Side chain replacements in a nanobody against a carrier domain

The target is a carrier domain-containing protein from Actinomycetes.

Target sequence: MSSDVTHTPVGAVTGGIAGEVTLADVLDVVGTILGIEDRVGTFDAATPLFGTLPELDSLAVLELLTALEDRFGITVEDDEVTGGLLETAGTLHEFVRARTR

Starting nanobody, numbered sequentially along the chain: EVQLVESGGGLVQPGGSLTLSCAASGFISFMHTSAWYRQAPGKKRELVAGIQGFQDVPYMDSVKGRFTISRDNAKNSVYLQMNSLRAEDTAVYYCATYIHEQWDSGYQGYLYLWGQGTLVTVSS

In silico complex, binder last:
Amino acid sequence: MSSDVTHTPVGAVTGGIAGEVTLADVLDVVGTILGIEDRVGTFDAATPLFGTLPELDSLAVLELLTALEDRFGITVEDDEVTGGLLETAGTLHEFVRARTR
Amino acid sequence: EVQLVESGGGLVQPGGSLTLSCAASGFISFMHTSAWYRQAPGKKRELVAGIQGFQDVPYMDSVKGRFTISRDNAKNSVYLQMNSLRAEDTAVYYCATYIHEQWDSGYQGYLYLWGQGTLVTVSS
């Protein structure tokens, strides 16, 4: 059996293992939902999201969370939507990745 | 505690009309941002219409001119008026609300709620 690639550290997100959600995968959804596809290529795990991106208003949050649920087959529970979830691209990526297994 | 309850779904003939309602069952600072989504069998949920603060309202292209979202703050409710219904409008319709609470040091609380859905069937 191959090594346990599902334990890839958060900071090593580029070129993920088959089936593992990468930061780029999550940022593709962010770019599409917010209409900023031309800018998300410059984002990294530390890039602030909610409160910093003017495109990420309250309606955009609803649509983003819905799109992530649908794209990655995850469920966002009511009490899981805290300030930390949308703080940075990295925190959002970790939230999604932790729930796709 | 707080729940969103949809009502108004049902069976209707093509060309008909329905009004969906979404009411909060507990006290909230309702009306910050609400939206209607729909999901047909085997398809992804899709945004139908949204209402945010000052009524900047995105509608999906296929429903523009036929559907209208509105809000009644006195009743803590959001509505979707659906006219000229077509078979492709058949779906479970969900209302969703996102509320972020702001407090004095910049920390934010969030509330992300979905209703249980109401079925709309458009069939001859």
């Amino acid at each position: 059996m191959s090594s346990d690639v599902t334990h890839t550290p958060v900071g090593a997100v580029t070129g993920g293992i088959a089936g593992e959600v990468t930061l780029a995968d999550v940022l593709d959804v962010v770019g599409t939902i917010l209409g900023i596809e031309d800018r998300v290529g410059t984002f990294d795990a530390a890039t602030p999201l909610f409160g910093t991106l003017p495109e990420l208003d309250s309606l955009a949050v609803l649509e983003l969370l819905t799109a992530l649920e649908d794209r990655f087959g995850i469920t966002v529970e009511d009490d899981e939507v805290t300030g930390g979830l949308l703080e940075t691209a990295g925190t959002l990526h970790e939230f999604v990745r932790a729930r796709t297994r | 505690e707080v729940q969103l309850v949809e009502s108004g779904g049902g069976l209707v003939q093509p060309g008909g009309s329905l009004t969906l309602s979404c009411a909060a069952s507990g006290f909230i600072s309702f009306m910050h941002t609400s939206a209607w989504y729909r999901q047909a069998p085997g398809k992804k949920r899709e945004l139908v219409a949204g209402i945010q603060g000052f009524q900047d309202v995105p509608y999906m292209d296929s429903v523009k001119g036929r559907f209208t979202i509105s809000r009644d703050n006195a009743k803590n409710s959001v509505y979707l008026q659906m006219n000229s219904l077509r078979a492709e409008d058949t779906a479970v319709y969900y209302c969703a609300t996102y509320i972020h609470e702001q407090w004095d040091s910049g920390y934010q609380g969030y509330l992300y709620l979905w209703g249980q859905g109401t079925l709309v069937t458009v069939s001859s």

Every structure and every effect on binding here is a computer prediction, not a measurement.

Q: Is the Y107D candidate predicted to lose affinity for the target?

A: No, it gains predicted affinity. Neither tyrosine nor aspartate at this CDR3 position keeps a contact with the target, so the contacts do not explain the gain. Y107D joins the parent sequence, the best design so far, on which each new candidate is built.

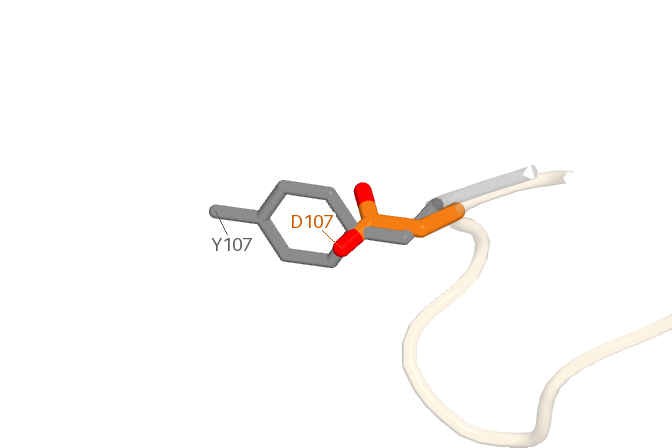
Y107D, with the old side chain gray and the new one orange; target residues, blue in close-ups, are too distant to appear. Only one of the repeated predictions is pictured each time, with dashes for its possible hydrogen bonds; the text counts only contacts that most of the models share.

Q: Do Y98M and Y112N bring about stronger predicted binding than that of the parent sequence?

A: No, modelled binding weakens greatly. In the parent's CDR3, Y98 rests against target S58, V61 and L62, while Y112 covers target L62, L65, V76 and V81 and hydrogen bonds to E69. Removing both rings may leave this greasy surface poorly covered, though the candidate cannot be placed reliably.

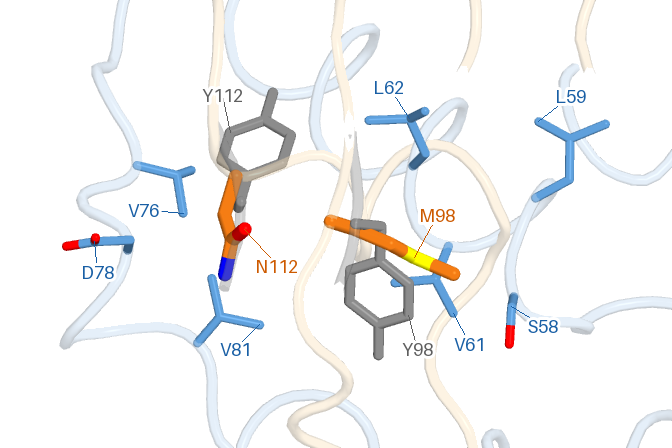
Y98M and Y112N, overlaid on the parent pose near target S58, V61, L62 and V81.

Q: A basic question, but what do T33V and Y112R do to predicted affinity?

A: They reduce it sharply, and the binding mode becomes uncertain. T33 in CDR1 normally lies against target S58 and L59. Valine removes its hydroxyl, while arginine at 112 brings a charge to a largely nonpolar patch. Either could contribute.

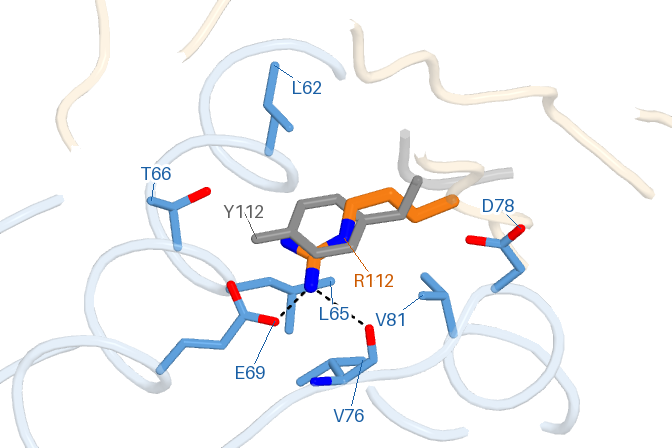
Y112R among target L62, L65, E69, V76 and V81.

Q: Is the L113N candidate expected to lose affinity?

A: Yes, the expected loss is large. L113 in CDR3 leans on target D78, and there is no trustworthy structure with asparagine. Leucine's nonpolar bulk may help support the end of the loop.

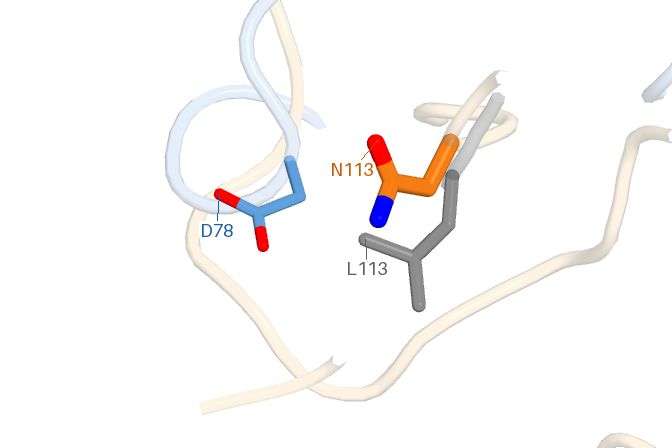
L113N, overlaid on the parent pose beside target D78.

Q: Does Y98H give stronger modelled binding than the parent sequence?

A: No, modelled binding weakens, with no dependable pose. Histidine keeps a ring in this CDR3 position, but it is smaller and polar, probably a poorer partner for the hydrocarbon side chains of target V61 and L62.

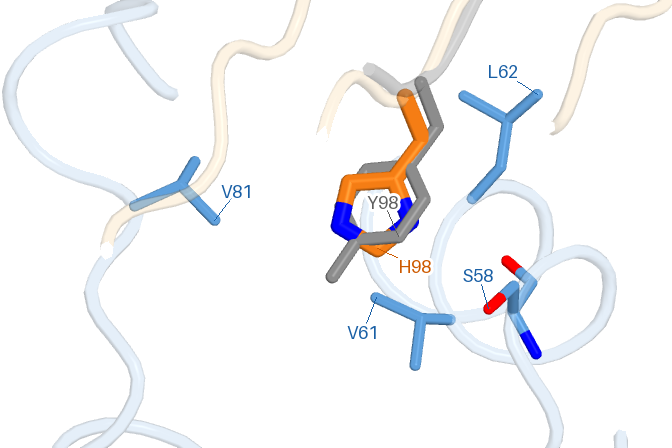
Y98H with target S58, V61, L62 and V81.

Q: What does Y112R alone do to predicted affinity?

A: It cuts it severely, so this replacement is damaging even without T33V. Arginine could in principle pair with target E69, but no convincing complex emerges. The likely problem is trading an aromatic face for a charge beside target L62, L65, V76 and V81.

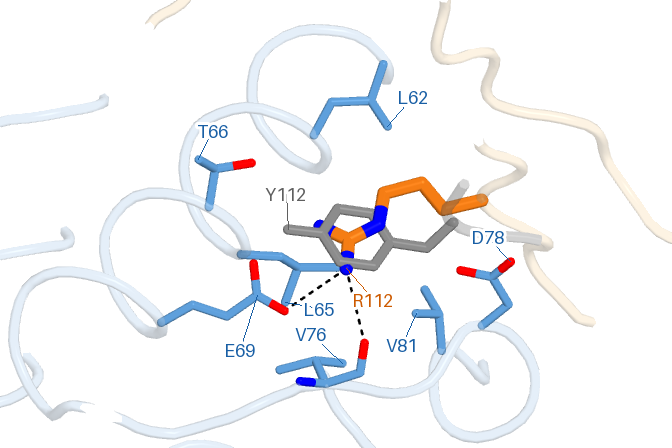
Y112R with target L62, L65, E69, V76 and V81.

Q: Does the T33N candidate lose predicted affinity?

A: Yes, a great deal. Threonine's compact, branched side chain fits against target S58 and L59. Asparagine is more polar and lacks the methyl group, which may spoil that CDR1 fit, although its own contacts cannot be established.

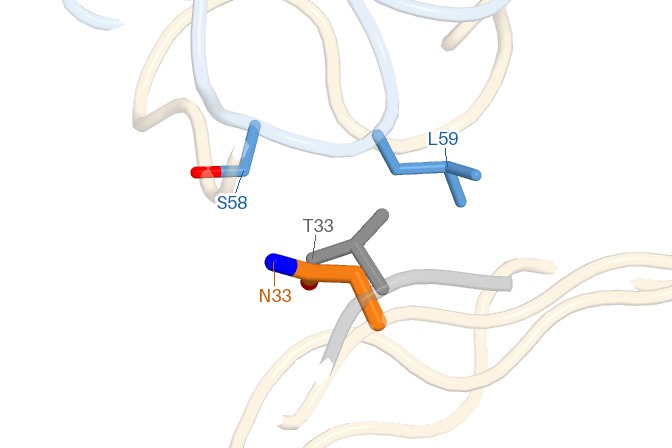
T33N, overlaid on the parent pose by target S58 and L59.

Q: Do S34T, G50D and Y112F strengthen computed binding beyond that of the parent sequence?

A: No, computed binding is far weaker and the pose is unresolved. In the parent, S34 in CDR1 only grazes target L59, and G50 in CDR2 has no lasting contact. Both replacements add bulk, one with a charge, while Y112F removes the hydroxyl that bonds to target E69. The three effects cannot be separated.

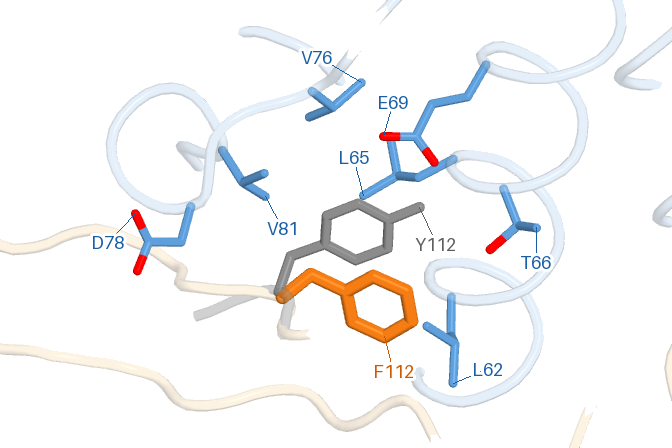
Y112F, overlaid on the parent pose near target L62, L65, E69 and V81.

Q: What happens to predicted affinity with A35F, Q52H and Y112K?

A: It falls steeply, leaving no credible pose. A35 in CDR1 brushes target L59 and L62, where phenylalanine may be too large. Q52 in CDR2 hydrogen bonds to target D57 and the L59 backbone, which histidine may not reproduce. Lysine at 112 plausibly shares arginine's problem, but no single cause is isolated.

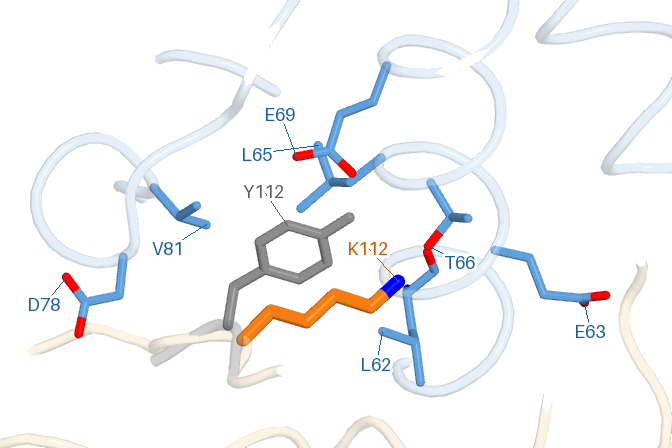
Y112K, overlaid on the parent pose near target L62, L65, E69 and V81.

Q: Is the candidate with A96L and T97F predicted to lose affinity?

A: No, predicted affinity is roughly preserved. In CDR3, leucine at 96 meets target L62 as alanine does, while phenylalanine at 97 gives up threonine's faint touch on it. The nanobody shifts: its T33 and Q52 gain hydrogen bonds to target S58, and its K44 forms a salt bridge with target D70 as its R45 loses those with E69 and D70. These exchanges seem to cancel, and neither replacement is kept.

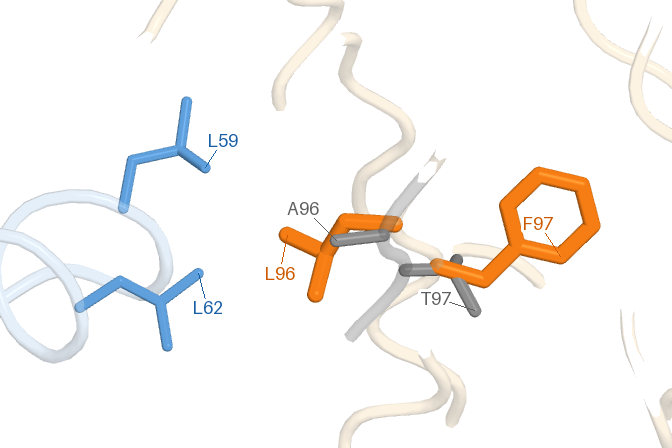
A96L and T97F near target L59 and L62, with the parent overlaid on the new pose.

Q: Does L113Y bring about stronger predicted binding than that of the parent sequence?

A: No, predicted binding weakens, though less than with asparagine. Tyrosine's placement near target D78 is uncertain. It may retain some of leucine's nonpolar bulk while fitting the position less well.

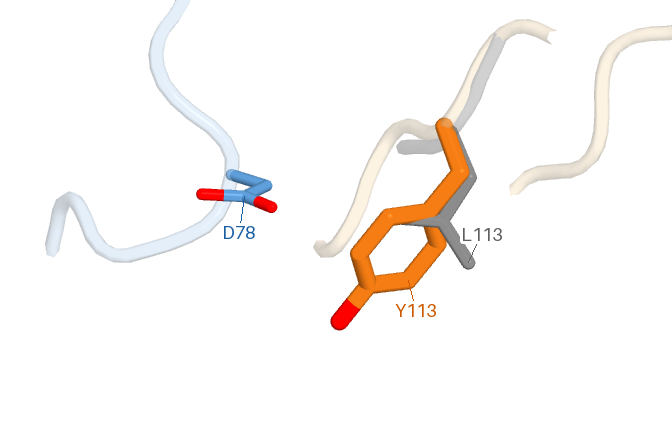
L113Y beside target D78.

Q: Simply put, what do Y110W and Y112N do to expected affinity?

A: They lower it greatly, and the complex is poorly defined. Y110 in CDR3 lies along the target loop at V81, T82 and G83, where tryptophan might be too bulky. However, asparagine again removes the ring at 112, so tryptophan cannot be judged separately.

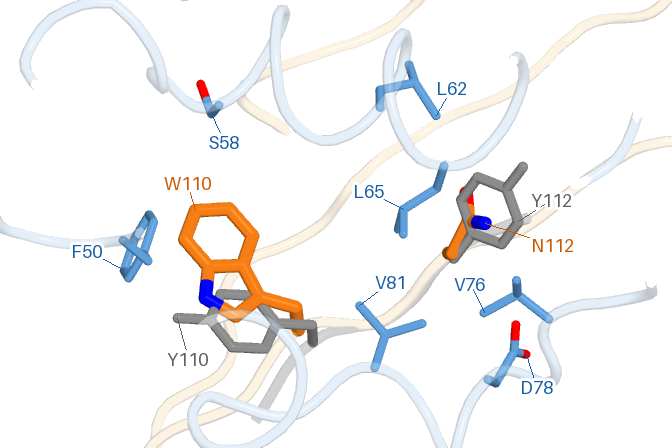
Y110W and Y112N with target F50, L62, L65, V76 and V81.

Q: Does the candidate with S29I and Q52D lose modelled affinity?

A: Yes, the modelled loss is large. S29 in CDR1 has no regular target partner, whereas Q52 bonds to target D57. Aspartate would shorten that reach and put two negative charges close together. Repulsion is a reasonable guess, but there are two replacements and no reliable structure.

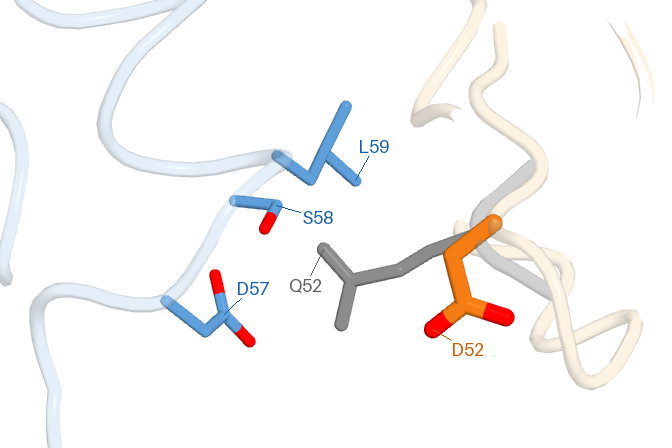
Q52D, overlaid on the parent pose by target D57, S58 and L59.

Q: Are Q52T, Q108I and Y110T expected to give stronger binding than the parent sequence?

A: No, weaker binding is expected, with no settled pose. Threonine may be too short both to reach target D57 from position 52 and to cover target V81 through G83 from position 110. Q108 in CDR3 makes no consistent contact, and the part played by its replacement is unknown.

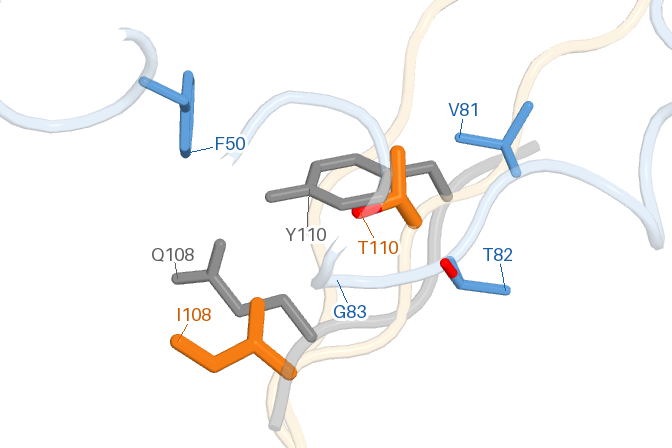
Y110T and Q108I with target F50, V81, T82 and G83.

Q: What do Y98N and L111N do to computed affinity?

A: They reduce it heavily. Both CDR3 positions become small and polar. L111 only skims target D78, so lost packing between Y98 and target V61 and L62 is the more obvious suspect, though the model is too uncertain to confirm it.

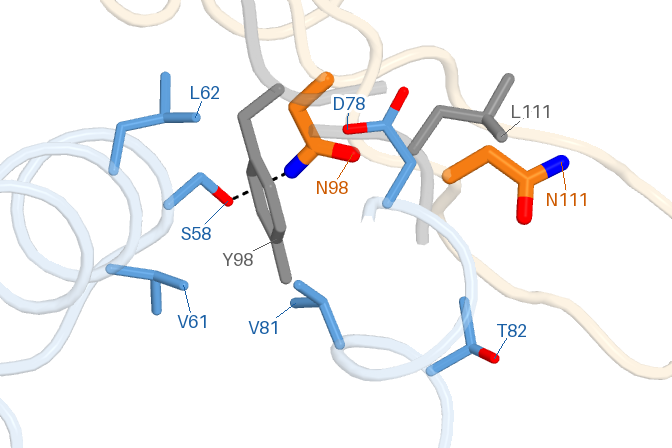
Y98N and L111N with target S58, V61, L62 and D78.

Q: Is the Y98L candidate predicted to lose affinity?

A: No, it gains predicted affinity. Leucine keeps the contacts with target V61 and L62 and lets go of S58. Meanwhile, the nanobody's Y110 leaves target T82 and G83 and meets F50. Given the histidine result, this helix surface appears to favor a nonpolar side chain and to need no ring. Y98L joins Y107D in the parent sequence.

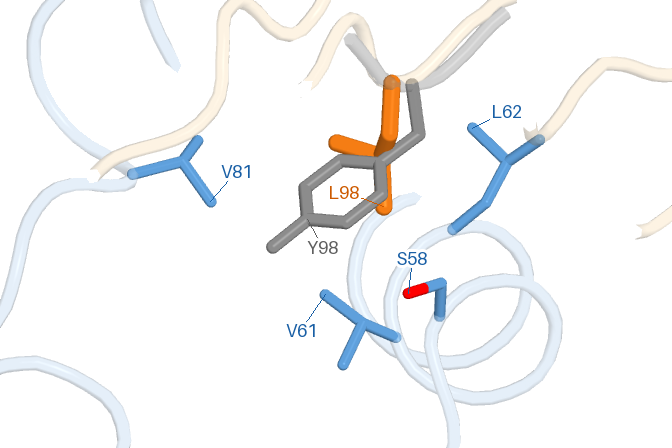
Y98L with target S58, V61, L62 and V81.

Q: Do D56R, V57T and Y110F bring about stronger modelled binding than that of the parent sequence?

A: Yes, stronger modelled binding results. In CDR2, D56 has no stable contact, but arginine forms salt bridges with target D57 and E63 and lies against L59. V57T gives up a glancing contact with target L59, and the nanobody's Q52 loses its hydrogen bond to target D57.

In CDR3, F110 keeps target F50 and V81, adds V61 and L86, and makes a backbone-to-backbone hydrogen bond with V81. Charge pairing and fuller nonpolar packing could both help, although neither is tested alone. All three replacements are carried forward.

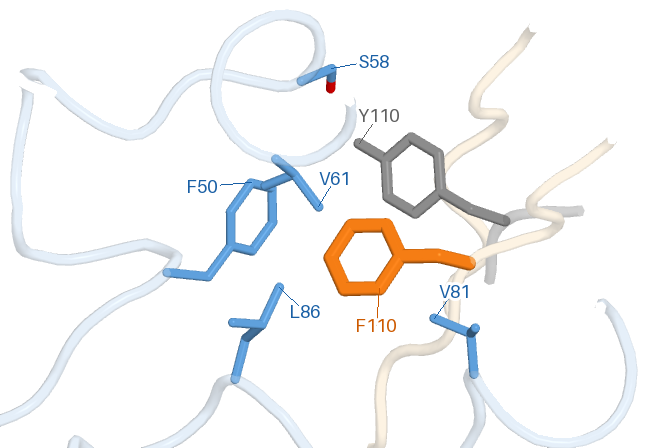
Y110F among target F50, V61, V81 and L86.

Q: Another basic question: what do I99V and Y112F do to predicted affinity?

A: They reduce it greatly. CDR3 position 99 has no persistent target contact before or after. F112 keeps target L62 and V81 and picks up S58, but loses L65, V76 and the parent's hydrogen bonds to T66 and E69. The whole nanobody shifts, with framework R45 trading target E69 and D70 for D78. The missing hydroxyl, a change in loop support from valine, or both may be responsible. Neither replacement is kept.

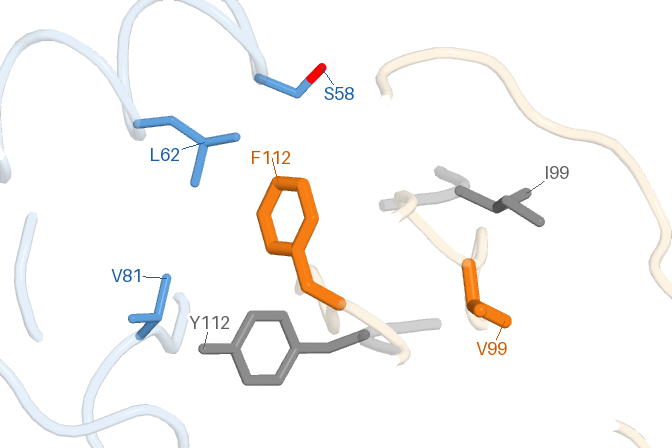
Y112F and I99V with target S58, L62 and V81, the parent overlaid on the new pose.

Q: Do P58A and Y112F bring about stronger predicted binding than that of the parent sequence?

A: Yes, predicted binding strengthens. Alanine at CDR2 position 58 keeps proline's contact with target L59 and adds E63. F112 sits against target L62, D78 and V81, without tyrosine's hydrogen bonds. The nanobody's T33 and K44 gain hydrogen bonds to the target backbone at L59 and E69 respectively, and its L47 reaches target L62. Its R45 loses the salt bridges to target E69 and D70, and its Y37 leaves target T66.

Removing proline may let CDR2 settle differently. Y112F also appears in two much poorer candidates and never alone, so it is tolerated here but cannot be credited with the gain. Both replacements are kept.

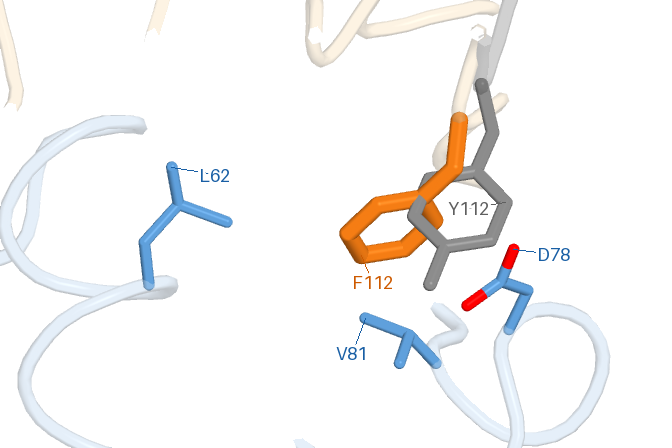
Y112F with target L62, D78 and V81, the parent overlaid on the new pose.

The best design overall carries D56R, V57T, P58A, Y98L, Y107D, Y110F and Y112F. Its interface is confidently modelled, and its predicted binding is far better than that of the starting nanobody.

Final sequence: EVQLVESGGGLVQPGGSLTLSCAASGFISFMHTSAWYRQAPGKKRELVAGIQGFQRTAYMDSVKGRFTISRDNAKNSVYLQMNSLRAEDTAVYYCATLIHEQWDSGDQGFLFLWGQGTLVTVSS

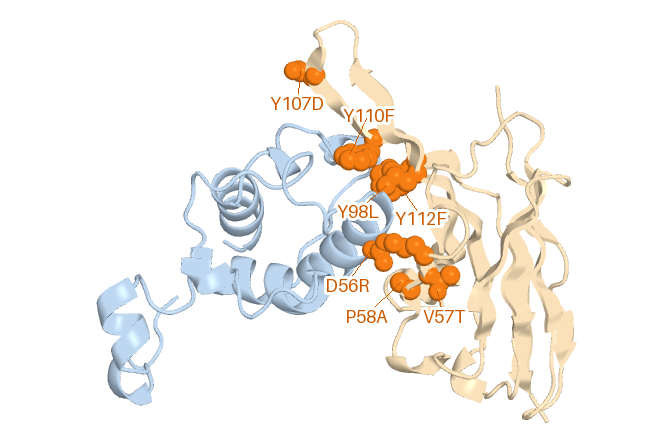
The final complex, with the target pale blue, the nanobody pale orange and side chains that differ from the start as orange spheres.

The predictions favor a binder that covers the target's nonpolar patch with CDR3: leucine at 98 against target L62, histidine at 100 against target F50, phenylalanine at 110 against target F50, V81 and L86, and an aromatic ring at 112 over target L62 and V81. Around target L59, they favor compact residues at binder positions 33 and 58, glutamine at 52 to bond with the backbone, and arginine at 56 to pair with target D57 and E63. Framework K44, L47 and W114 complete the interface, though they, like the binder's H100, are never varied.

The predictions argue against polar side chains at binder position 98, positive charge at 112, asparagine at 33, and asparagine or tyrosine in place of L113. Replacing the binder's Q52 or putting asparagine at 112 also looks risky, although that evidence, like the support for its R56, A58 and F110, comes only from combined replacements.